Scientist: The target is the HTH LytTR-type domain-containing protein from Paenibacillus: MNVVMAEKDVFEGFEPVKDAFFFRTGSHGLVSFYGRNYTKKKRMSVEELNSLVTHPSFVRVSLQCYVNTSKIAATENHLIYFRDKISYPLTLSVSRRQEQKVKKLLAN

The starting minibinder is: DELRRRIEELERLAGPSSQAFFWQLDQLAHDYPGEIRAIVEEVARRVRGISPRIHRRLEELLADEAFFEGEYVFPYDD

Co-folded model of the target and the binder:
């Protein structure tokens, strides 16, 4: 199985770089993806997970949490605010150190 | 104590936003995998009078093992 095909098969019509705001890695290869109006939990092989966590669109903000940099609007008060057409602001809590990491990335 | 605070937050989110509610619920499942079934049961009881739609969705989750044990896609709008 070719690595490119395996990644597409895992994400059947779901493109994490395009669709996910953030994802969290869990036990037994399960990964939770958080989209605009859904969540998706998918079991991933070690190879698929490695491809995902090293993808340049994602920044690691905690041991198990990776945020799509293209979806970040701002950071403030230990929160990441996302770019979305929403009636209620969506945020993700981060540590002070990780907030600074994200601010540096957004400045470039 | 932290768990009680997070359940209270879910109860508060149930009115204004299904998206915020289910993002937080799924993260709670990630953080407390051994306890999440009991948590969903408790949250369902608390939101019954706040959002009948979210209550019904939680009862569907409780009846279907996928949310607790495996892979799923869970849409939540209106």
């Amino acid at each position: 199985m070719n690595v490119v095909m395996a990644e597409k098969d895992v994400f059947e019509g779901f493109e994490p770089v395009k669709d996910a705001f953030f994802f969290r890695t869990g036990s037994h290869g399960l990964v939770s993806f958080y989209g605009r109006n859904y969540t998706k939990k998918k079991r991933m092989s070690v190879e698929e997970l490695n491809s995902l966590v090293t993808h340049p669109s994602f920044v690691r903000v905690s041991l198990q949490c990776y945020v799509n940099t293209s979806k970040i609007a701002a950071t403030e008060n230990h929160l990441i605010y996302f770019r979305d057409k929403i009636s209620y602001p969506l945020t993700l809590s981060v540590s002070r150190r990780q907030e600074q990491k994200v601010k540096k990335l957004l400045a470039n | 104590d932290e768990l009680r605070r997070r359940i209270e937050e879910l109860e508060r989110l149930a009115g204004p936003s299904s998206q915020a509610f289910f993002w937080q619920l799924d993260q709670l499942a990630h953080d407390y995998p051994g306890e999440i079934r009991a948590i969903v049961e408790e949250v369902a009881r608390r939101v019954r009078g706040i959002s009948p739609r979210i209550h019904r969705r939680l009862e569907e989750l409780l009846a279907d093992e996928a949310f607790f044990e495996g892979e799923y896609v869970f849409p939540y709008d209106d």

All structures and effects on binding here are computed estimates, untested by experiment.

What does Asp26Asn + Tyr76Trp + Asp77Glu do to the binder?

Colleague: The modelled interface deteriorates sharply. Originally, binder Asp26 hydrogen-bonds to target Tyr34, Tyr76 lies along target Asn37, Tyr38 and Thr39, and Asp77 only grazes Asn37. The variant has no reliable placement, and no single replacement can be blamed.

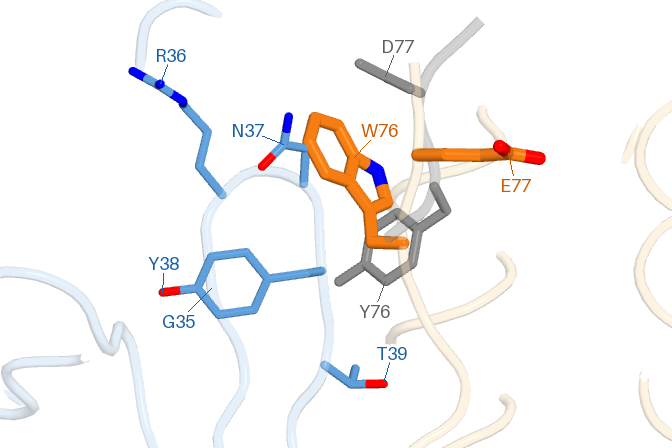
Tyr76Trp and Asp77Glu overlaid on the earlier pose near target Gly35 to Thr39, with old side chains gray, new ones orange and target residues blue. The close-ups each come from a single predicted structure, whose polar contacts are dashed; the description keeps to bonds found in a majority of the models.

Scientist: What about Asp26Glu + Gly70Asp + Tyr72Ile?

Colleague: Again the modelled interface deteriorates greatly, leaving the binding mode uncertain. Binder Tyr72 normally pairs its backbone with target Lys41, which Gly70 brushes. Lengthening residue 26 or restricting the flexible glycine could matter, but their effects cannot be separated.

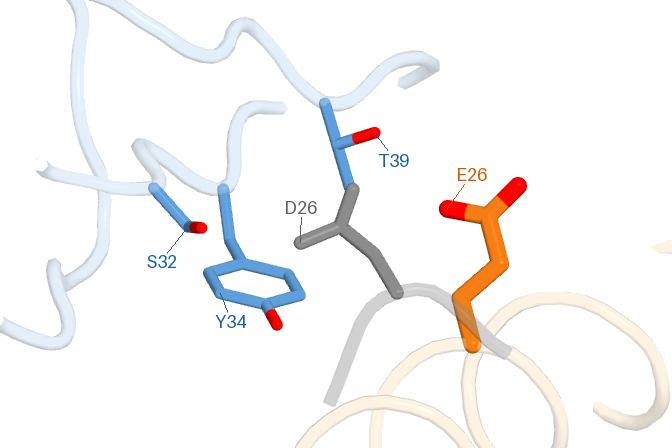
Asp26Glu beside target Ser32, Tyr34 and Thr39.

Scientist: And Pro16Phe, in a binder loop?

Colleague: The modelled interface deteriorates. Proline rests against target Tyr88, whereas phenylalanine hardly reaches it. New hydrogen bonds to target Arg24 and Thr39 elsewhere do not compensate, suggesting that proline's compact ring suits this spot.

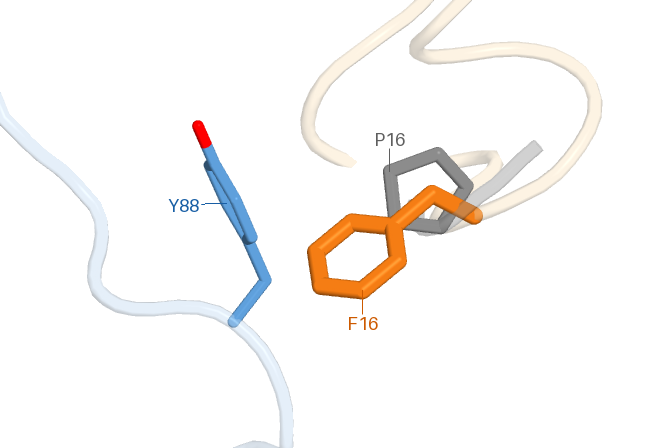
Pro16Phe beside target Tyr88.

Scientist: How does Leu13Val in the first helix fare?

Colleague: The modelled interface is essentially unchanged. Both side chains touch target Tyr88, so a smaller hydrophobic group seems sufficient. The starting design remains the baseline.

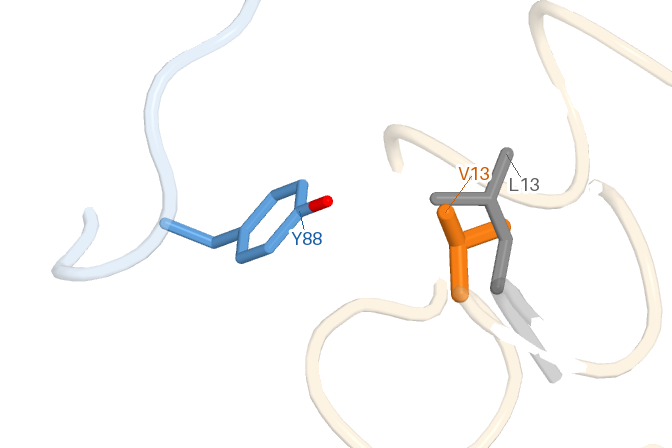
Leu13Val beside target Tyr88.

Scientist: What happens with Gln27His + Glu69Asp?

Colleague: The modelled interface deteriorates, with no dependable pose. Binder Gln27, in the second helix, sits against target Phe22, Arg24 and Tyr34, while Glu69 has no lasting contact. That makes residue 27 the likelier cause, though this is unproven.

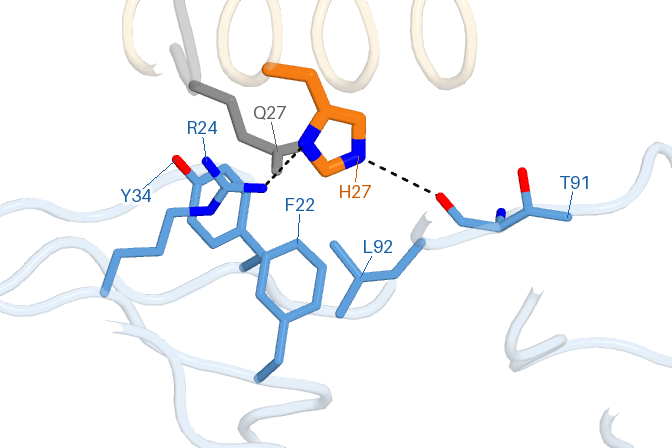
Gln27His among target Phe22, Arg24, Tyr34, Thr91 and Leu92.

Scientist: What does Tyr76Gln do?

Colleague: It makes the modelled interface deteriorate severely. Binder Tyr76 hydrogen-bonds to the backbones of target Asn37 and Tyr38 and leans on Thr39. Glutamine could keep backbone pairing, yet gives no convincing pose, so the tyrosine side chain itself probably matters.

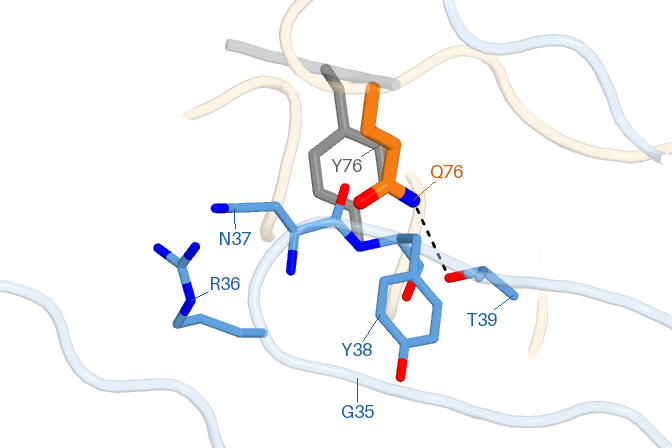
Tyr76Gln near target Gly35 to Thr39.

Scientist: And Gln27Tyr?

Colleague: The modelled interface deteriorates. Tyrosine keeps glutamine's contacts with target Phe22, Arg24 and Tyr34 and also reaches Leu92, so the contacts do not explain the decline.

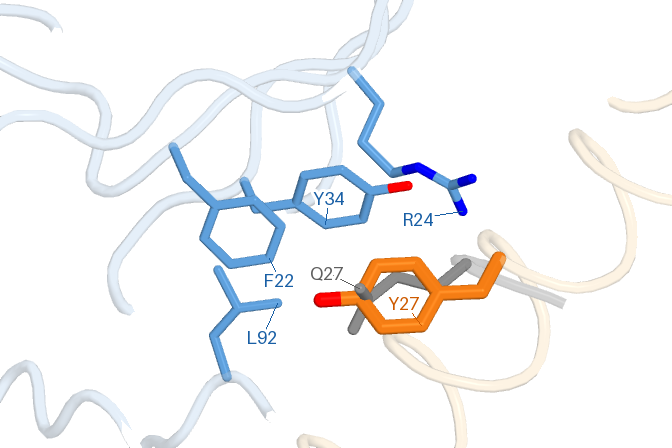
Gln27Tyr among target Phe22, Arg24, Tyr34 and Leu92.

Scientist: How about Gln27Asn?

Colleague: Here too the modelled interface deteriorates. The shorter amide hydrogen-bonds to target Arg24 and Tyr34 but loses Phe22. Together with the ring replacements, this suggests that glutamine's combination of reach and flexibility fits best.

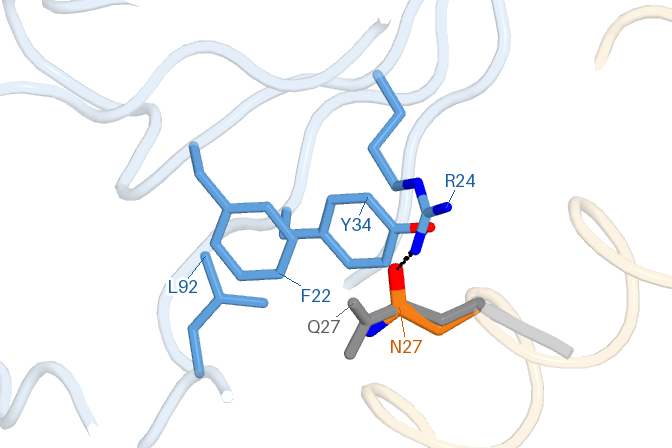
Asp-free close-up

Scientist: What follows from Asp31Glu?

Colleague: The modelled interface deteriorates, and the binder's position becomes uncertain. Its Asp31, in the second helix, forms a salt bridge with target Arg24. Glutamate retains the charge, so side-chain length probably matters too.

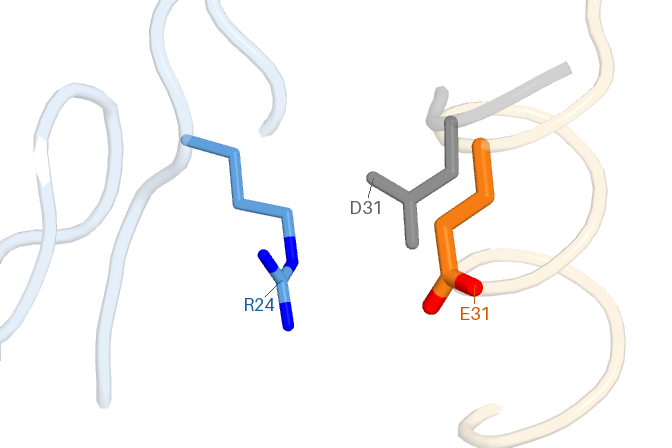
Asp31Glu beside target Arg24.

Scientist: And Leu13Met + His30Glu?

Colleague: This pair makes the modelled interface deteriorate, with no trustworthy pose. Binder Leu13 touches target Tyr88, while His30 covers Arg24, Thr25, Gly26 and Gln64 and hydrogen-bonds to the Thr25 backbone. Losing that ring may hurt, but methionine could also contribute.

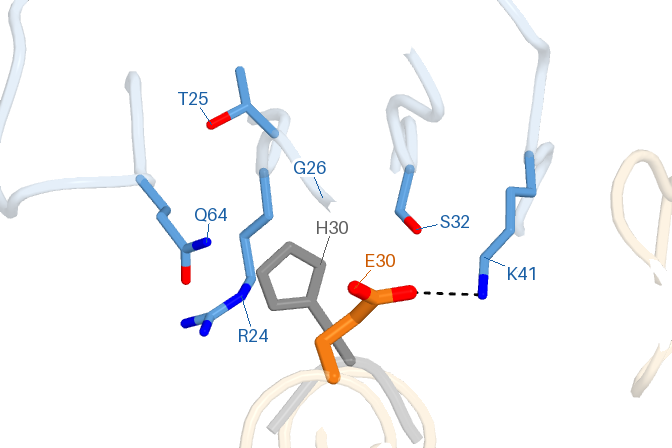
His30Glu near target Arg24, Thr25, Gly26, Ser32, Lys41 and Gln64.

Scientist: What about Ala20Ile in the second helix?

Colleague: The modelled interface deteriorates. Alanine nestles against target Tyr88, and with isoleucine no clear pose emerges. There may be too little room for a branched side chain.

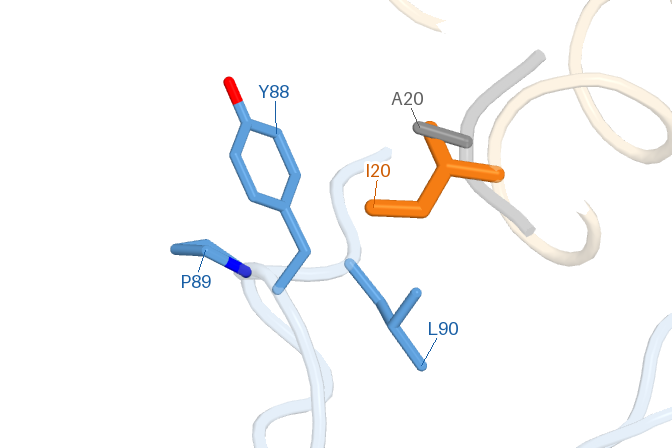
Ala20Ile near target Tyr88, Pro89 and Leu90.

Scientist: How does Asp26Ala + His30Phe + Ser51Asn fare?

Colleague: The modelled interface improves, and this becomes the baseline. Binder Ala26 gives up aspartate's hydrogen bond to target Tyr34 but still touches Tyr34 and Thr39. Phe30 loses histidine's Thr25 hydrogen bond and Gln64 contact, but still covers target Arg24 to Gly26 and extends to Leu30, Ser32 and Lys41. Binder residue 51 has no persistent contact either way. Nonpolar packing on this sheet may outweigh the lost bonds, although no replacement earns individual credit.

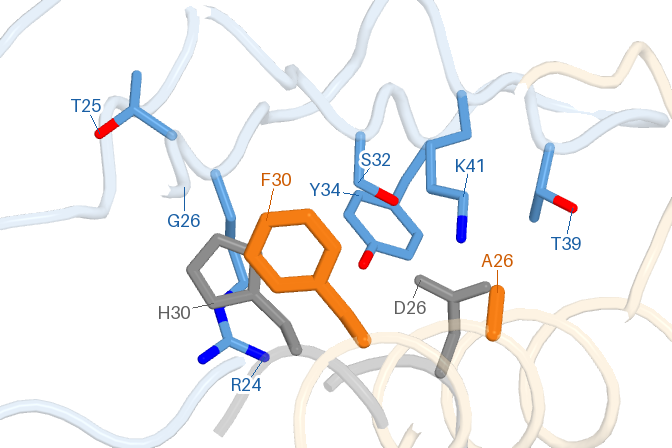
His30Phe and Asp26Ala near target Arg24 to Gly26, Ser32, Tyr34, Thr39 and Lys41.

Scientist: What does Gln19Arg do on that baseline?

Colleague: The modelled interface holds about level, so the baseline stays. Arginine, in the second helix, keeps glutamine's hydrogen bond to the target Arg36 backbone, reaches Ile86 and forms a salt bridge with Asp84. It also approaches Arg36's positive charge, which may cancel the benefit.

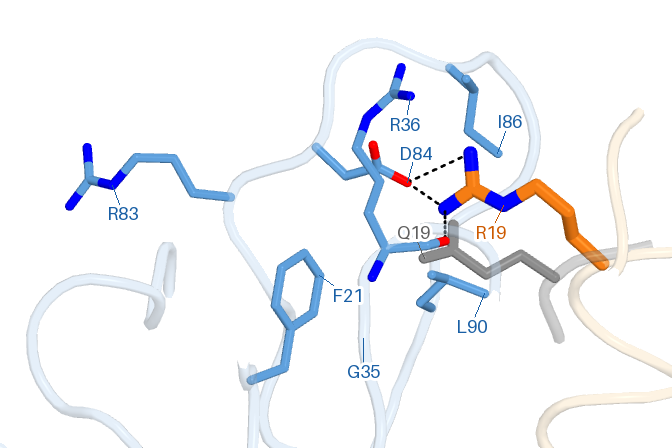
Gln19Arg near target Arg36, Asp84, Ile86 and Leu90.

Scientist: And Phe67Met + Phe74Lys?

Colleague: The modelled interface deteriorates heavily, with no credible pose. Binder Phe74 pairs its backbone with target Thr39, while Phe67 makes no stable target contact. A charge in the binder's strand could be costly, or losing Phe67 could disturb its fold.

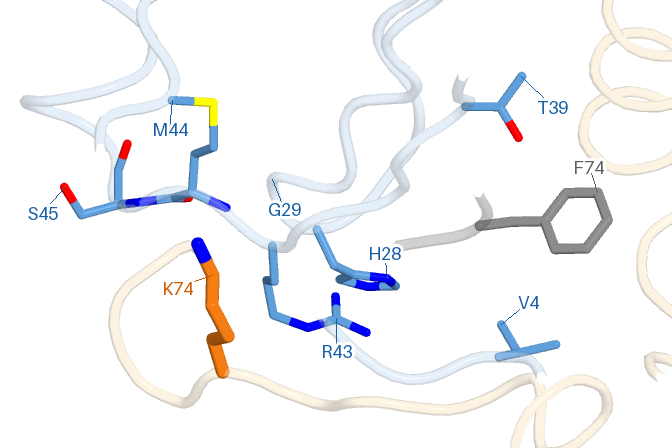
Phe74Lys overlaid on the earlier pose near target Val4, Thr39 and Arg43 to Ser45.

Scientist: What about Phe74Met alone?

Colleague: The modelled interface improves greatly, giving a new baseline. Methionine keeps the backbone pairing with target Thr39, and the contact changes lie elsewhere. Binder Trp23 switches its hydrogen bond from the target Gly35 backbone to that of Thr91, Ala26 gains a backbone hydrogen bond to target Tyr34, and Arg12 loses its bond to target Tyr88. A flexible, uncharged side chain may let the binder settle better, though the link is indirect.

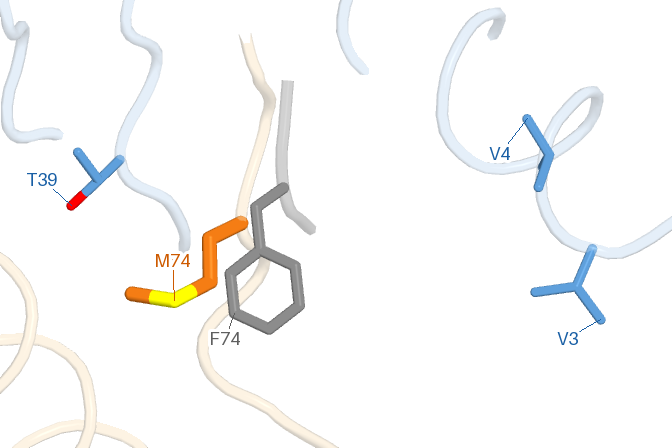
Phe74Met near target Val3, Val4 and Thr39.

Scientist: How does Gln19Arg + Gln24His fare?

Colleague: The modelled interface improves, and both replacements join the baseline. Binder Arg19 trades a hydrogen bond to target Arg83 for a salt bridge with Asp84, adds contact with Ile86 and keeps the Arg36 backbone bond, now without the close like charge. Binder residue 24 only skims target Thr91, before and after. Since Gln19Arg alone was neutral earlier, the gain may depend on His24 or on the Met74 background.

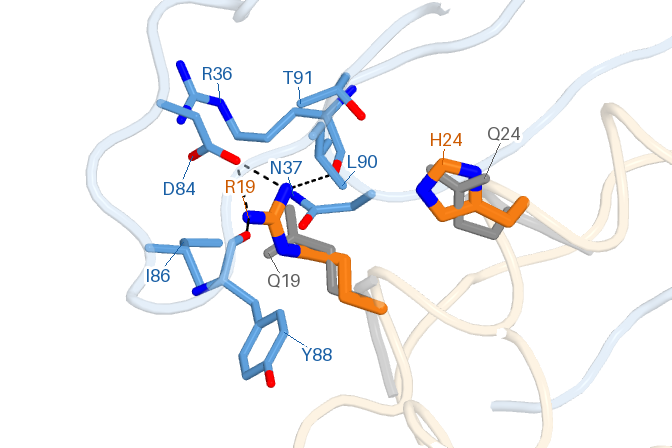
Gln19Arg and Gln24His near target Arg36, Asp84, Ile86, Leu90 and Thr91.

Scientist: And Ala26Arg?

Colleague: The modelled interface deteriorates substantially. Arginine keeps alanine's contacts with target Tyr34 and Thr39 and adds a hydrogen bond to Thr39, but binder Tyr76 loses its bonds to Thr39 and the Tyr38 backbone. The long side chain seems to compete with that tyrosine.

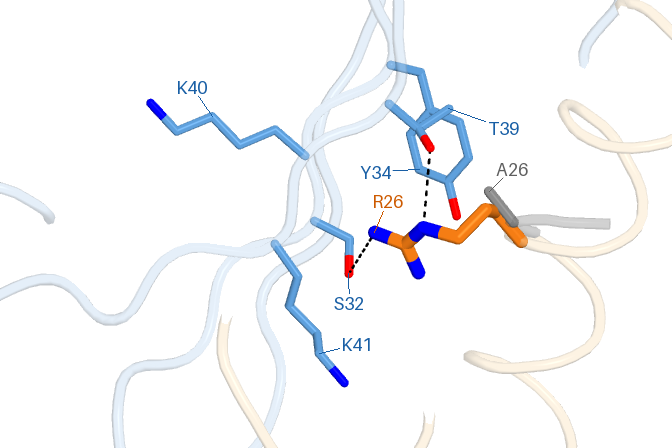
Ala26Arg near target Ser32, Tyr34, Thr39, Lys40 and Lys41.

Scientist: Which design is best overall?

Colleague: The one carrying Gln19Arg + Gln24His + Asp26Ala + His30Phe + Ser51Asn + Phe74Met, whose modelled interface is confidently predicted and greatly improved over the start: DELRRRIEELERLAGPSSRAFFWHLAQLAFDYPGEIRAIVEEVARRVRGINPRIHRRLEELLADEAFFEGEYVMPYDD

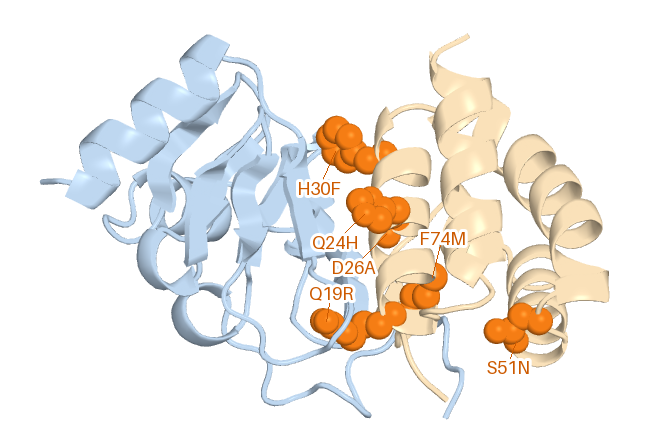
The whole final complex, with the target pale blue, the binder pale orange and side chains that differ from the start as orange spheres.

Scientist: What does this target want from a binder?

Colleague: The predictions favor a helix across the target's sheet and a strand paired along its edge. On the helix, Trp23 supplies a large aromatic group against target Phe21, Phe22, Tyr34, Phe82 and Leu90, although it is never varied. Around it, they favor a small residue at 26, glutamine at 27, a ring at 30, and short, acidic Asp31 facing target Arg24. Arg19 can reach target Asp84, with a benefit that depends on context.

Along the edge, binder residues 72, 74 and 76 pair with target Lys41, Thr39 and Asn37, with flexible, hydrophobic methionine preferred at 74 and tyrosine at 76. Near target Tyr88, Pro16 and Ala20 are best kept compact, while leucine or valine serves at 13.

The predictions argue against extra bulk at 16, 20 or 26, a longer acid at 31, replacing Gln27 or Tyr76, and possibly a charge at 74. An added contact is no gain in itself, particularly if a neighbor loses its hold.